The target is a cupin domain-containing (S)-ureidoglycine aminohydrolase from Pseudomonadota.

Target sequence: MGVLNLKKLPEIAEDQLEDWGAVPEPIDSEPSLLRGLTLAENEDGSEVGVWTCTPGKWRRKIQDAEMCYFTHGSCTYTDEQGNVTEINAGDMVYFPAMSLGIWEIKEHSRNAYITYKSK

Starting minibinder: QSLIEELEIAIRDAGKSKKEEKRAVKRFLKDAARNPPISPGNSTLLKLYSSARRAAKKKDYEEAVDFLKQMLAHARKLAQ

A model of the two together, with the target as the first chain:
């Protein structure tokens, strides 16, 4: 597989992103809606892509490590210990493997992500 | 229980009758909301889950089961 280049991520129109449906486990509100584009999915299960999310509160449940770079939006992430991380456009966020917590998406948000197995 | 085990149970139960097909699909979709691999960062599983949910909302439980089978195949591939 050759080099894949996704030009000008912040400027990609929402209708060029695939409809990924409502978040599986919404909390106390209309479900956040996800759109996205998978740039690569590797044989080891690692994945590179983009997702966008409408305002809402929902439970994040990912077993893999994940790095997100946010190009748009504002949100908070509350971990199992109650620690709150504020995330805004321009921020890079790292989630260790087996991180569980709650997203609160305050504004329509967009990120680039990679999920991968860490050890 | 792992996602693979939940999918295996749902697909097995769905094969018993049309009534069990509907019940198995609805139960899996409700329970899978708590399953860790079904998230934006695992986009193939997320898209298949969303497709199964959309099929079930249209009461097309046979189509929903087809998506569950695809989820099982993908989950098994990832576990190798």
């Amino acid at each position: 597989m050759g080099v894949l280049n996704l030009k000008k991520l912040p400027e990609i129109a929402e209708d060029q992103l695939e409809d990924w449906g409502a978040v599986p486990e919404p909390i106390d509100s209309e479900p956040s809606l996800l759109r996205g584009l998978t740039l690569a999915e590797n044989e080891d299960g690692s994945e590179v892509g983009v997702w966008t999310c409408t305002p809402g509160k929902w439970r994040r449940k990912i077993q893999d490590a994940e790095m997100c770079y946010f190009t748009h939006g504002s949100c908070t992430y509350t971990d199992e210990q109650g620690n709150v991380t504020e995330i805004n456009a321009g921020d890079m966020v790292y989630f260790p493997a087996m991180s569980l917590g709650i997203w609160e998406i305050k504004e329509h948000s967009r990120n680039a992500y990679i999920t991968y197995k860490s050890k | 229980q792992s996602l693979i085990e939940e999918l295996e149970i749902a697909i097995r139960d769905a094969g018993k009758s049309k009534k069990e097909e509907k019940r198995a699909v609805k139960r899996f979709l409700k329970d899978a909301a708590r399953n860790p691999p079904i998230s934006p960062g695992n986009s193939t599983l997320l898209k298949l889950y969303s497709s199964a949910r959309r099929a079930a909302k249209k009461k097309d439980y046979e189509e929903a089961v087809d998506f569950l089978k695809q989820m099982l195949a993908h989950a098994r591939k990832l576990a190798q």

Nothing here is measured: every structure and every effect on binding is a model's prediction.

Q: What's the binder change P40L/Y49E likely to do to binding?

A: Likely diminish it greatly, so the starting design remains the incumbent, the best so far. The binder's loop residue P40 nestles against target L34, W51 and W58, but leucine only grazes that area. In helix 3, Y49 rests on target P24, whereas glutamate finds no steady partner. The pose shifts, and the hydrogen bond from binder G41 to target T115 disappears. Both rings probably suit these nonpolar surfaces better than their replacements.

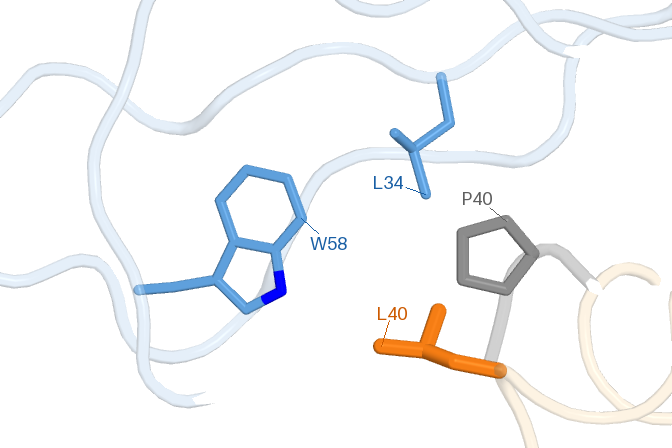
P40L near target L34 and W58, with the old binder laid onto the new pose; close-ups show old side chains gray, new ones orange and target residues blue. Only one of the repeated predictions is pictured each time, with dashes for its possible hydrogen bonds; a bond that most other predictions lack is treated as absent in the text.

Q: If we make R34Y/S50D, do we lose predicted affinity?

A: Yes, it falls sharply. In the incumbent, the backbone of R34 in helix 2 hydrogen-bonds to target K61, and S50 in helix 3 bonds to the backbone of target W20. Aspartate cannot donate a hydrogen bond as serine can, which may matter, but this design has no reliable pose to inspect.

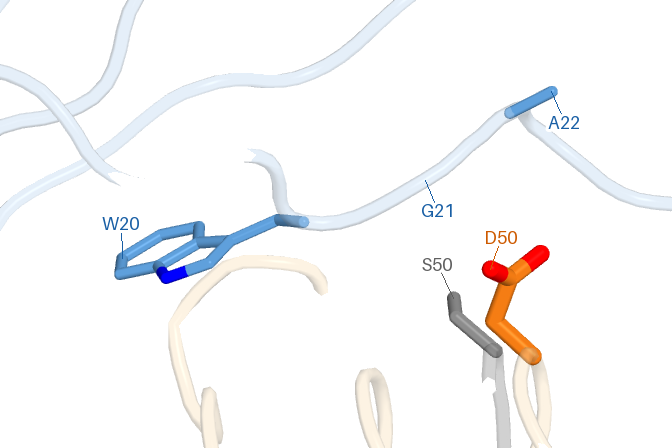
S50D beside target W20, G21 and A22.

Q: Say what G41R/S43L does to the modelled interaction with the target.

A: It loosens it severely, leaving the binder's placement uncertain. The incumbent's G41 bonds through its backbone to target T115, while S43 in helix 3 touches target W20 and hydrogen-bonds to target T38 and E47. Leucine lacks serine's hydroxyl, and arginine may crowd a loop position that glycine fits.

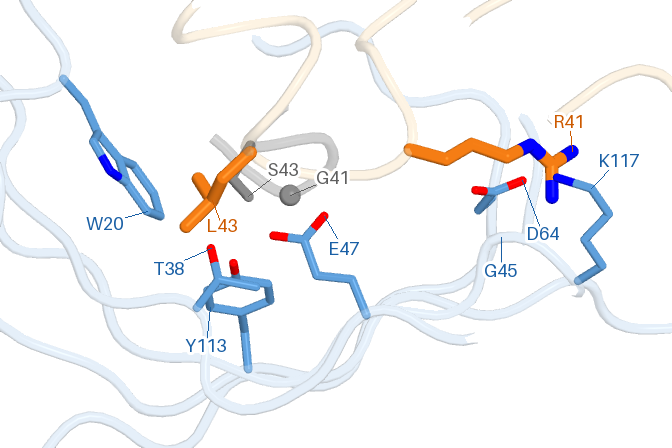
G41R/S43L laid onto the incumbent's pose, with target residues including W20, T38, E47 and D64.

Q: What's S39M/S43R likely to do to binding?

A: Likely weaken it a great deal, and no trustworthy pose emerges. The loop's S39 only brushes target K61 and I62, so S43 has more to lose. Arginine could in principle pair with target E47, but it is probably too long to reproduce serine's close hydrogen bonds.

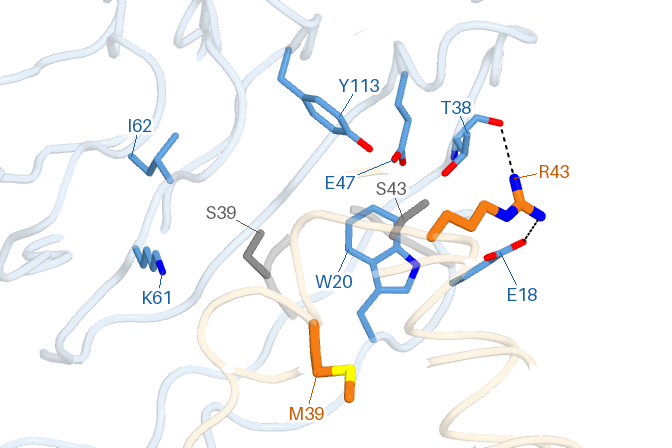
S39M/S43R among target W20, T38, E47, K61 and I62.

Q: If we make P36L/N42D, is affinity expected to drop?

A: No, predicted affinity is roughly kept, and the incumbent stays. The loop's P36 lies against target K61 and Q63, while leucine just skims K61. N42 makes little contact, and aspartate there puts negative charge near target E41 and E47. Binder H74 also loses its hydrogen bond to target E41. The contacts don't explain why all this costs so little.

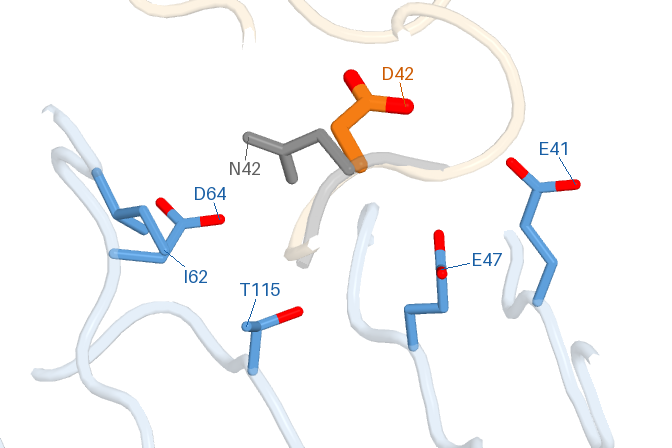
N42D with target E41, E47, I62, D64 and T115.

Q: Say what P36H/T44S does to the predicted interaction.

A: It tightens it, and this design becomes the incumbent, carrying both changes forward. Histidine gives up proline's packing and only grazes target K61. In helix 3, serine keeps threonine's hydrogen bond to target E41 with one methyl group fewer. Elsewhere, binder A33 now meets target P24, and binder P40 reaches target W20. The binder may settle more snugly, though neither change can be credited alone.

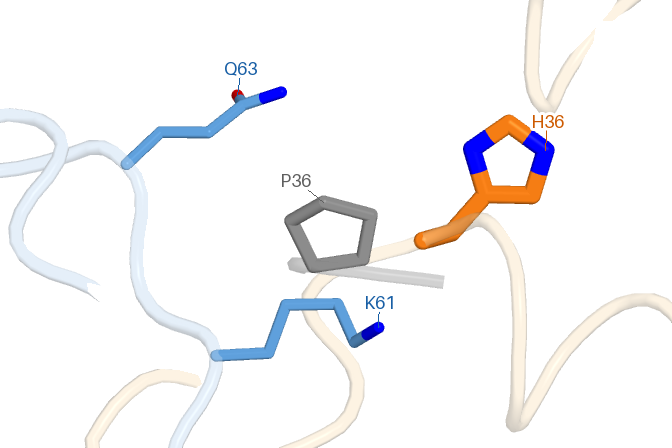
P36H next to target K61 and Q63.

Q: What's A33H/K47M likely to do to binding?

A: Likely reduce it markedly, with no dependable pose. K47 in helix 3 lies along target W20 and forms a salt bridge with target E18. Methionine could supply the nonpolar contact but not the charge. Histidine may also be too bulky where A33, in helix 2, meets target P24.

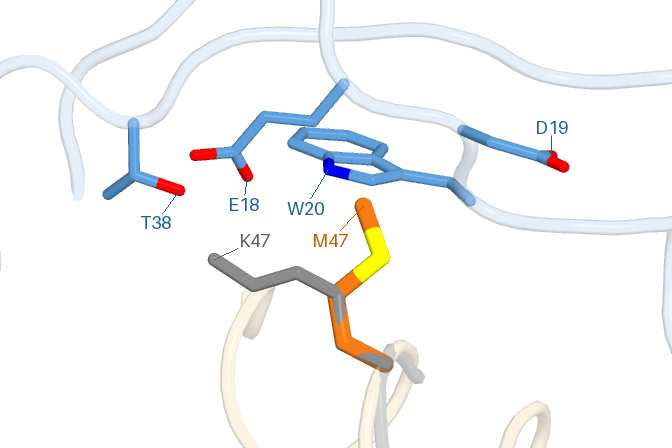
K47M laid onto the incumbent's pose, with target E18, D19, W20 and T38.

Q: If we make H36Y/L46S, do we lose affinity in the model?

A: Yes, it drops steeply, and the binder cannot be placed with confidence. H36 has little direct contact to lose, but L46 in helix 3 sits against target W20 and P24. Small, polar serine would probably leave that hydrophobic patch poorly covered.

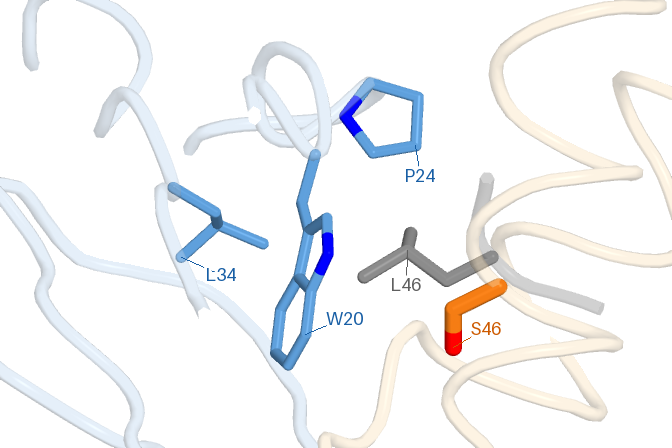
L46S facing target W20, P24 and L34.

Q: Say what P37Q/S43Y does to the computed interaction.

A: It loosens it considerably. Tyrosine contacts target W20, W51, E66 and Y113 and hydrogen-bonds to W51 and E66, but serine's bonds to target T38 and E47 are gone. In the loop, glutamine leans on target K61, whereas P37 touches target Q63. The pose shifts, breaking binder R34's bond to target K61 and P40's contact with target W20. The large ring seems to win its contacts by displacing the rest of the binder.

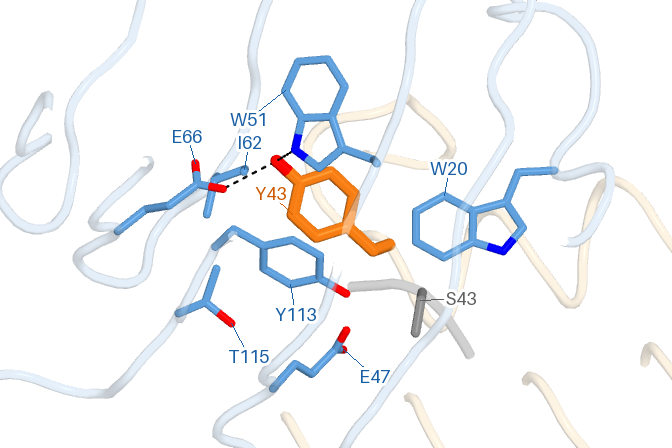
S43Y among target W20, E47, W51, E66 and Y113.

Q: What's A33D/L78Y likely to do to binding?

A: Likely diminish it substantially. Aspartate loses alanine's contact with target P24, and binder R53 stops packing against target A22. In helix 4, tyrosine lies across target E43, D44 and G45, an area L78 hardly reaches, yet this does not compensate. A carboxylate may be unwelcome beside nonpolar P24 and its acidic neighbor E25.

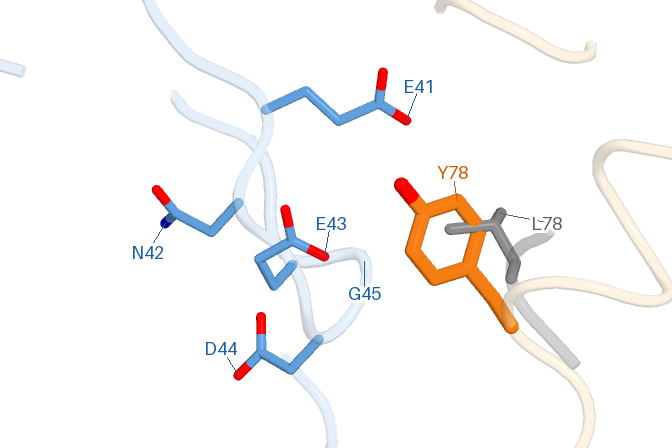
L78Y alongside target residues E41 through G45.

Q: If we make R34L/L46K, do we lose predicted affinity?

A: Yes, it falls a long way, and the pose is unresolved. R34 bonds to target K61 through its backbone, which leucine could in principle also do. Lysine is the likelier problem, since it would bring a charge to the spot where L46 covers target W20 and P24.

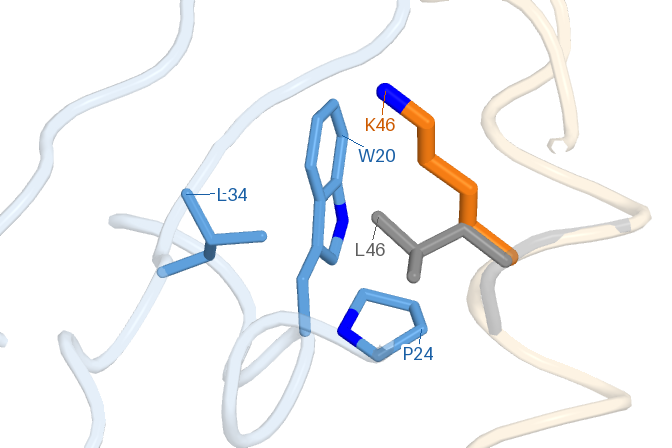
L46K laid onto the incumbent's pose, with target W20, P24 and L34.

Q: Say what H36Y/Y49I does to the modelled interaction.

A: It greatly weakens it. Tyrosine, like H36, scarcely meets target K61, and isoleucine fails to keep Y49's contact with target P24. Binder I38 also leaves P24, and binder R53 loses its hold on target A22, although binder P37 gains contact with target K61 and I62. As with the earlier glutamate at 49, this suggests that tyrosine's reach helps hold this edge together.

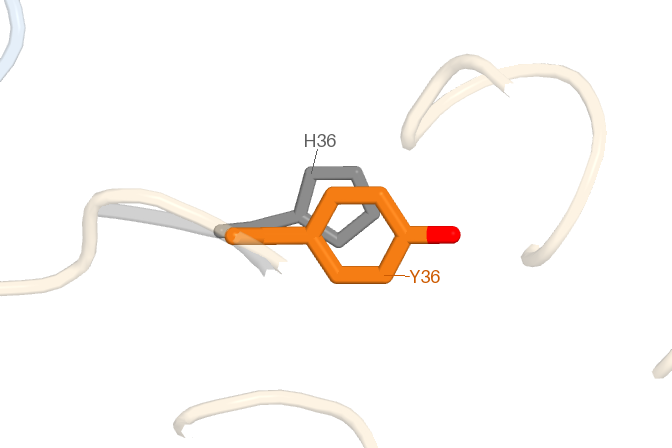
H36Y, with no target residue close enough to be drawn.

Q: What's G41A/N42R likely to do to binding?

A: Likely cut it sharply, leaving no credible pose. N42 only skirts target E47 and D64, acidic residues that might seem to invite arginine. However, G41's backbone bond to target T115 may need a loop shape or a close approach that only glycine allows. Both designs that replace G41 fare badly, though each has a second change.

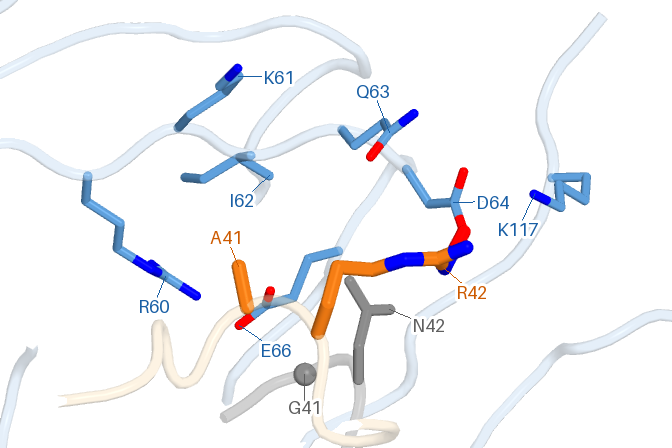
G41A/N42R near target K61, I62, Q63, D64 and E66.

Q: If we make R34N/S39R, is affinity expected to drop?

A: Yes, by a wide margin. Asparagine loses the backbone bond to target K61, and arginine only brushes target I62, which S39 fits against in the incumbent. Binder P40 loses contact with target W20, L34 and W51, and a new bond from binder N42 to target E41 does not make up for it. A long side chain at 39 may unseat the neighboring proline.

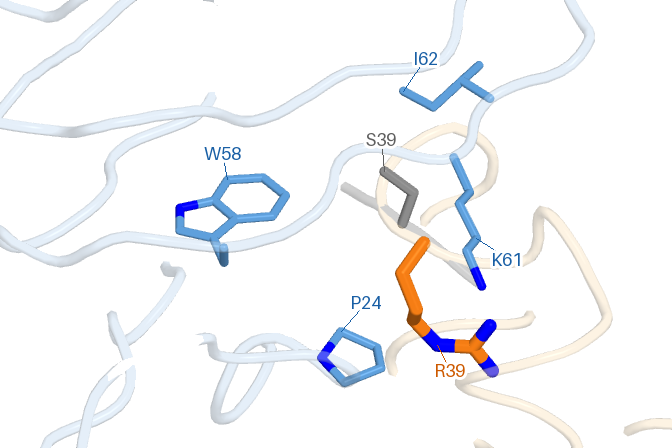
S39R with target P24, W58, K61 and I62.

Q: Say what A33E/L46I does to the predicted interaction.

A: It loosens it a great deal. Isoleucine keeps leucine's contacts with target W20 and P24 and adds target L34. Glutamate, however, lies against target E25 instead of alanine's partner P24, and binder R34 loses its bond to target K61. Like charges may push helix 2 out of place, though isoleucine's different branching could also contribute.

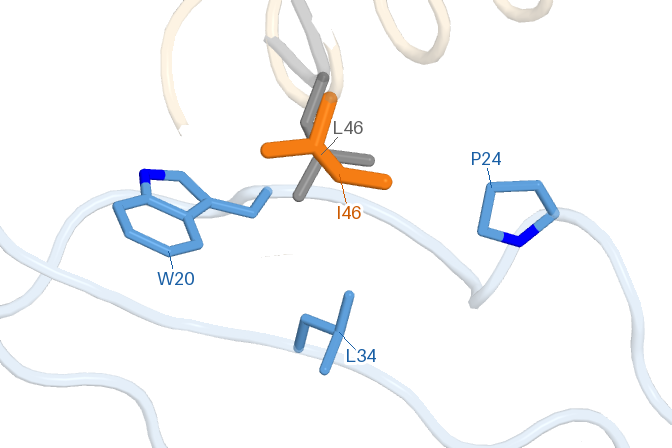
L46I beside target W20, P24 and L34.

Q: What's A33W/S44N likely to do to binding?

A: Likely diminish it heavily. Tryptophan spans target P24 and E25, and asparagine preserves serine's hydrogen bond to target E41. The only contact lost is between binder I38 and target P24. Tryptophan may crowd I38 out, but the contacts don't fully account for so large a drop.

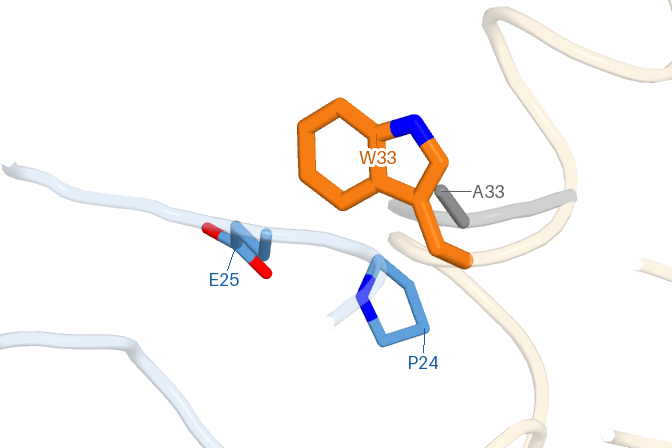
A33W next to target P24 and E25.

Q: If we make L46M/R54E, do we lose affinity in the model?

A: Yes, much of it. Methionine touches target L34 instead of leucine's partners W20 and P24. In helix 3, R54 just grazes target D19, and glutamate makes no lasting contact. Binder R34 trades its bond to target K61 for a salt bridge with target E25, while binder I38 and S39 lose their packing. Hydrophobicity alone seems insufficient at 46, though reversing the charge near an acidic residue may also hurt.

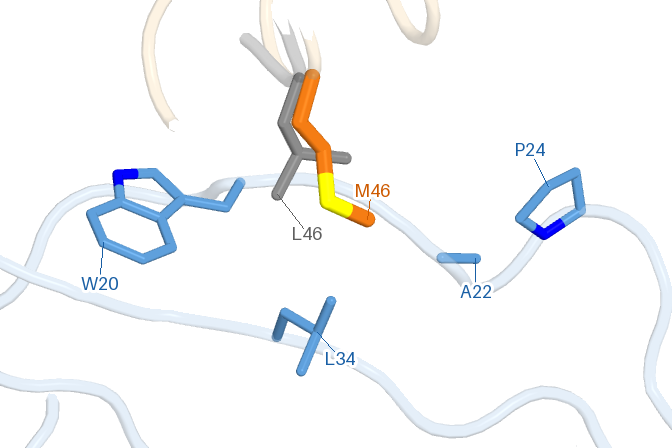
L46M with target W20, A22, P24 and L34.

Q: Say what R34I/H74Y does to the computed interaction.

A: It tightens it, and this design becomes the incumbent. Isoleucine keeps the backbone bond to target K61, so that bond does not require arginine. In helix 4, tyrosine retains histidine's hydrogen bond to target E41 and also packs against that residue. The added contact plausibly helps, as might removing a positive charge near K61, but the changes are not tested separately.

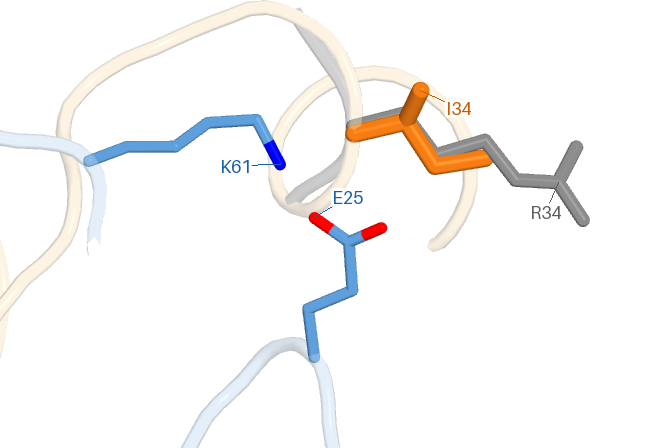
R34I near target E25 and K61.

The best design overall carries R34I/P36H/T44S/H74Y. It has a confidently modelled interface and is predicted to bind far better than the start.

Final minibinder: QSLIEELEIAIRDAGKSKKEEKRAVKRFLKDAAINHPISPGNSSLLKLYSSARRAAKKKDYEEAVDFLKQMLAYARKLAQ

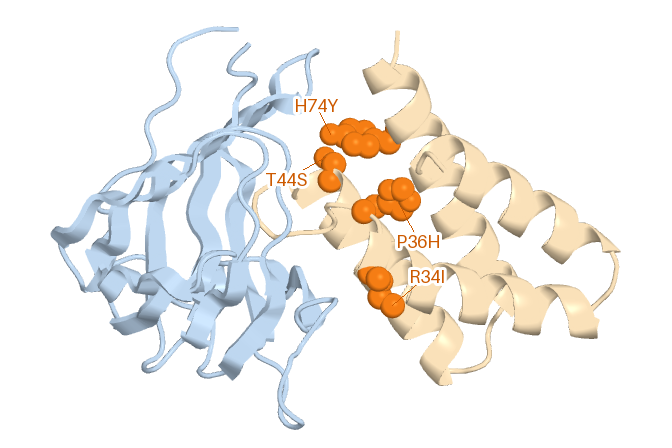
The final complex, with the target pale blue, the binder pale orange and side chains that differ from the start as orange spheres.

The predictions favor keeping the core of the loop and helix 3, although paired changes make each position's role an inference. The binder's P40 fits target W20, L34, W51 and W58, G41 bonds to target T115, and the small hydroxyl side chain of S43 serves target T38 and E47. Around target W20 and P24, they favor the binder's small A33, nonpolar I38 and L46, and aromatic Y49. Binder K47 supplies a positive charge for target E18, while S50 and R53 bond to the target's backbone.

The predicted gains come at the edges, with isoleucine at 34 keeping the backbone bond to target K61, histidine at 36, and serine at 44 and tyrosine at 74 both bonding to target E41. The predictions argue against bulk at binder positions 33, 39, 41 and 43, acidic residues at 33, 49 and 50, polar or charged side chains at 46, and new contacts that come at the cost of the established pose.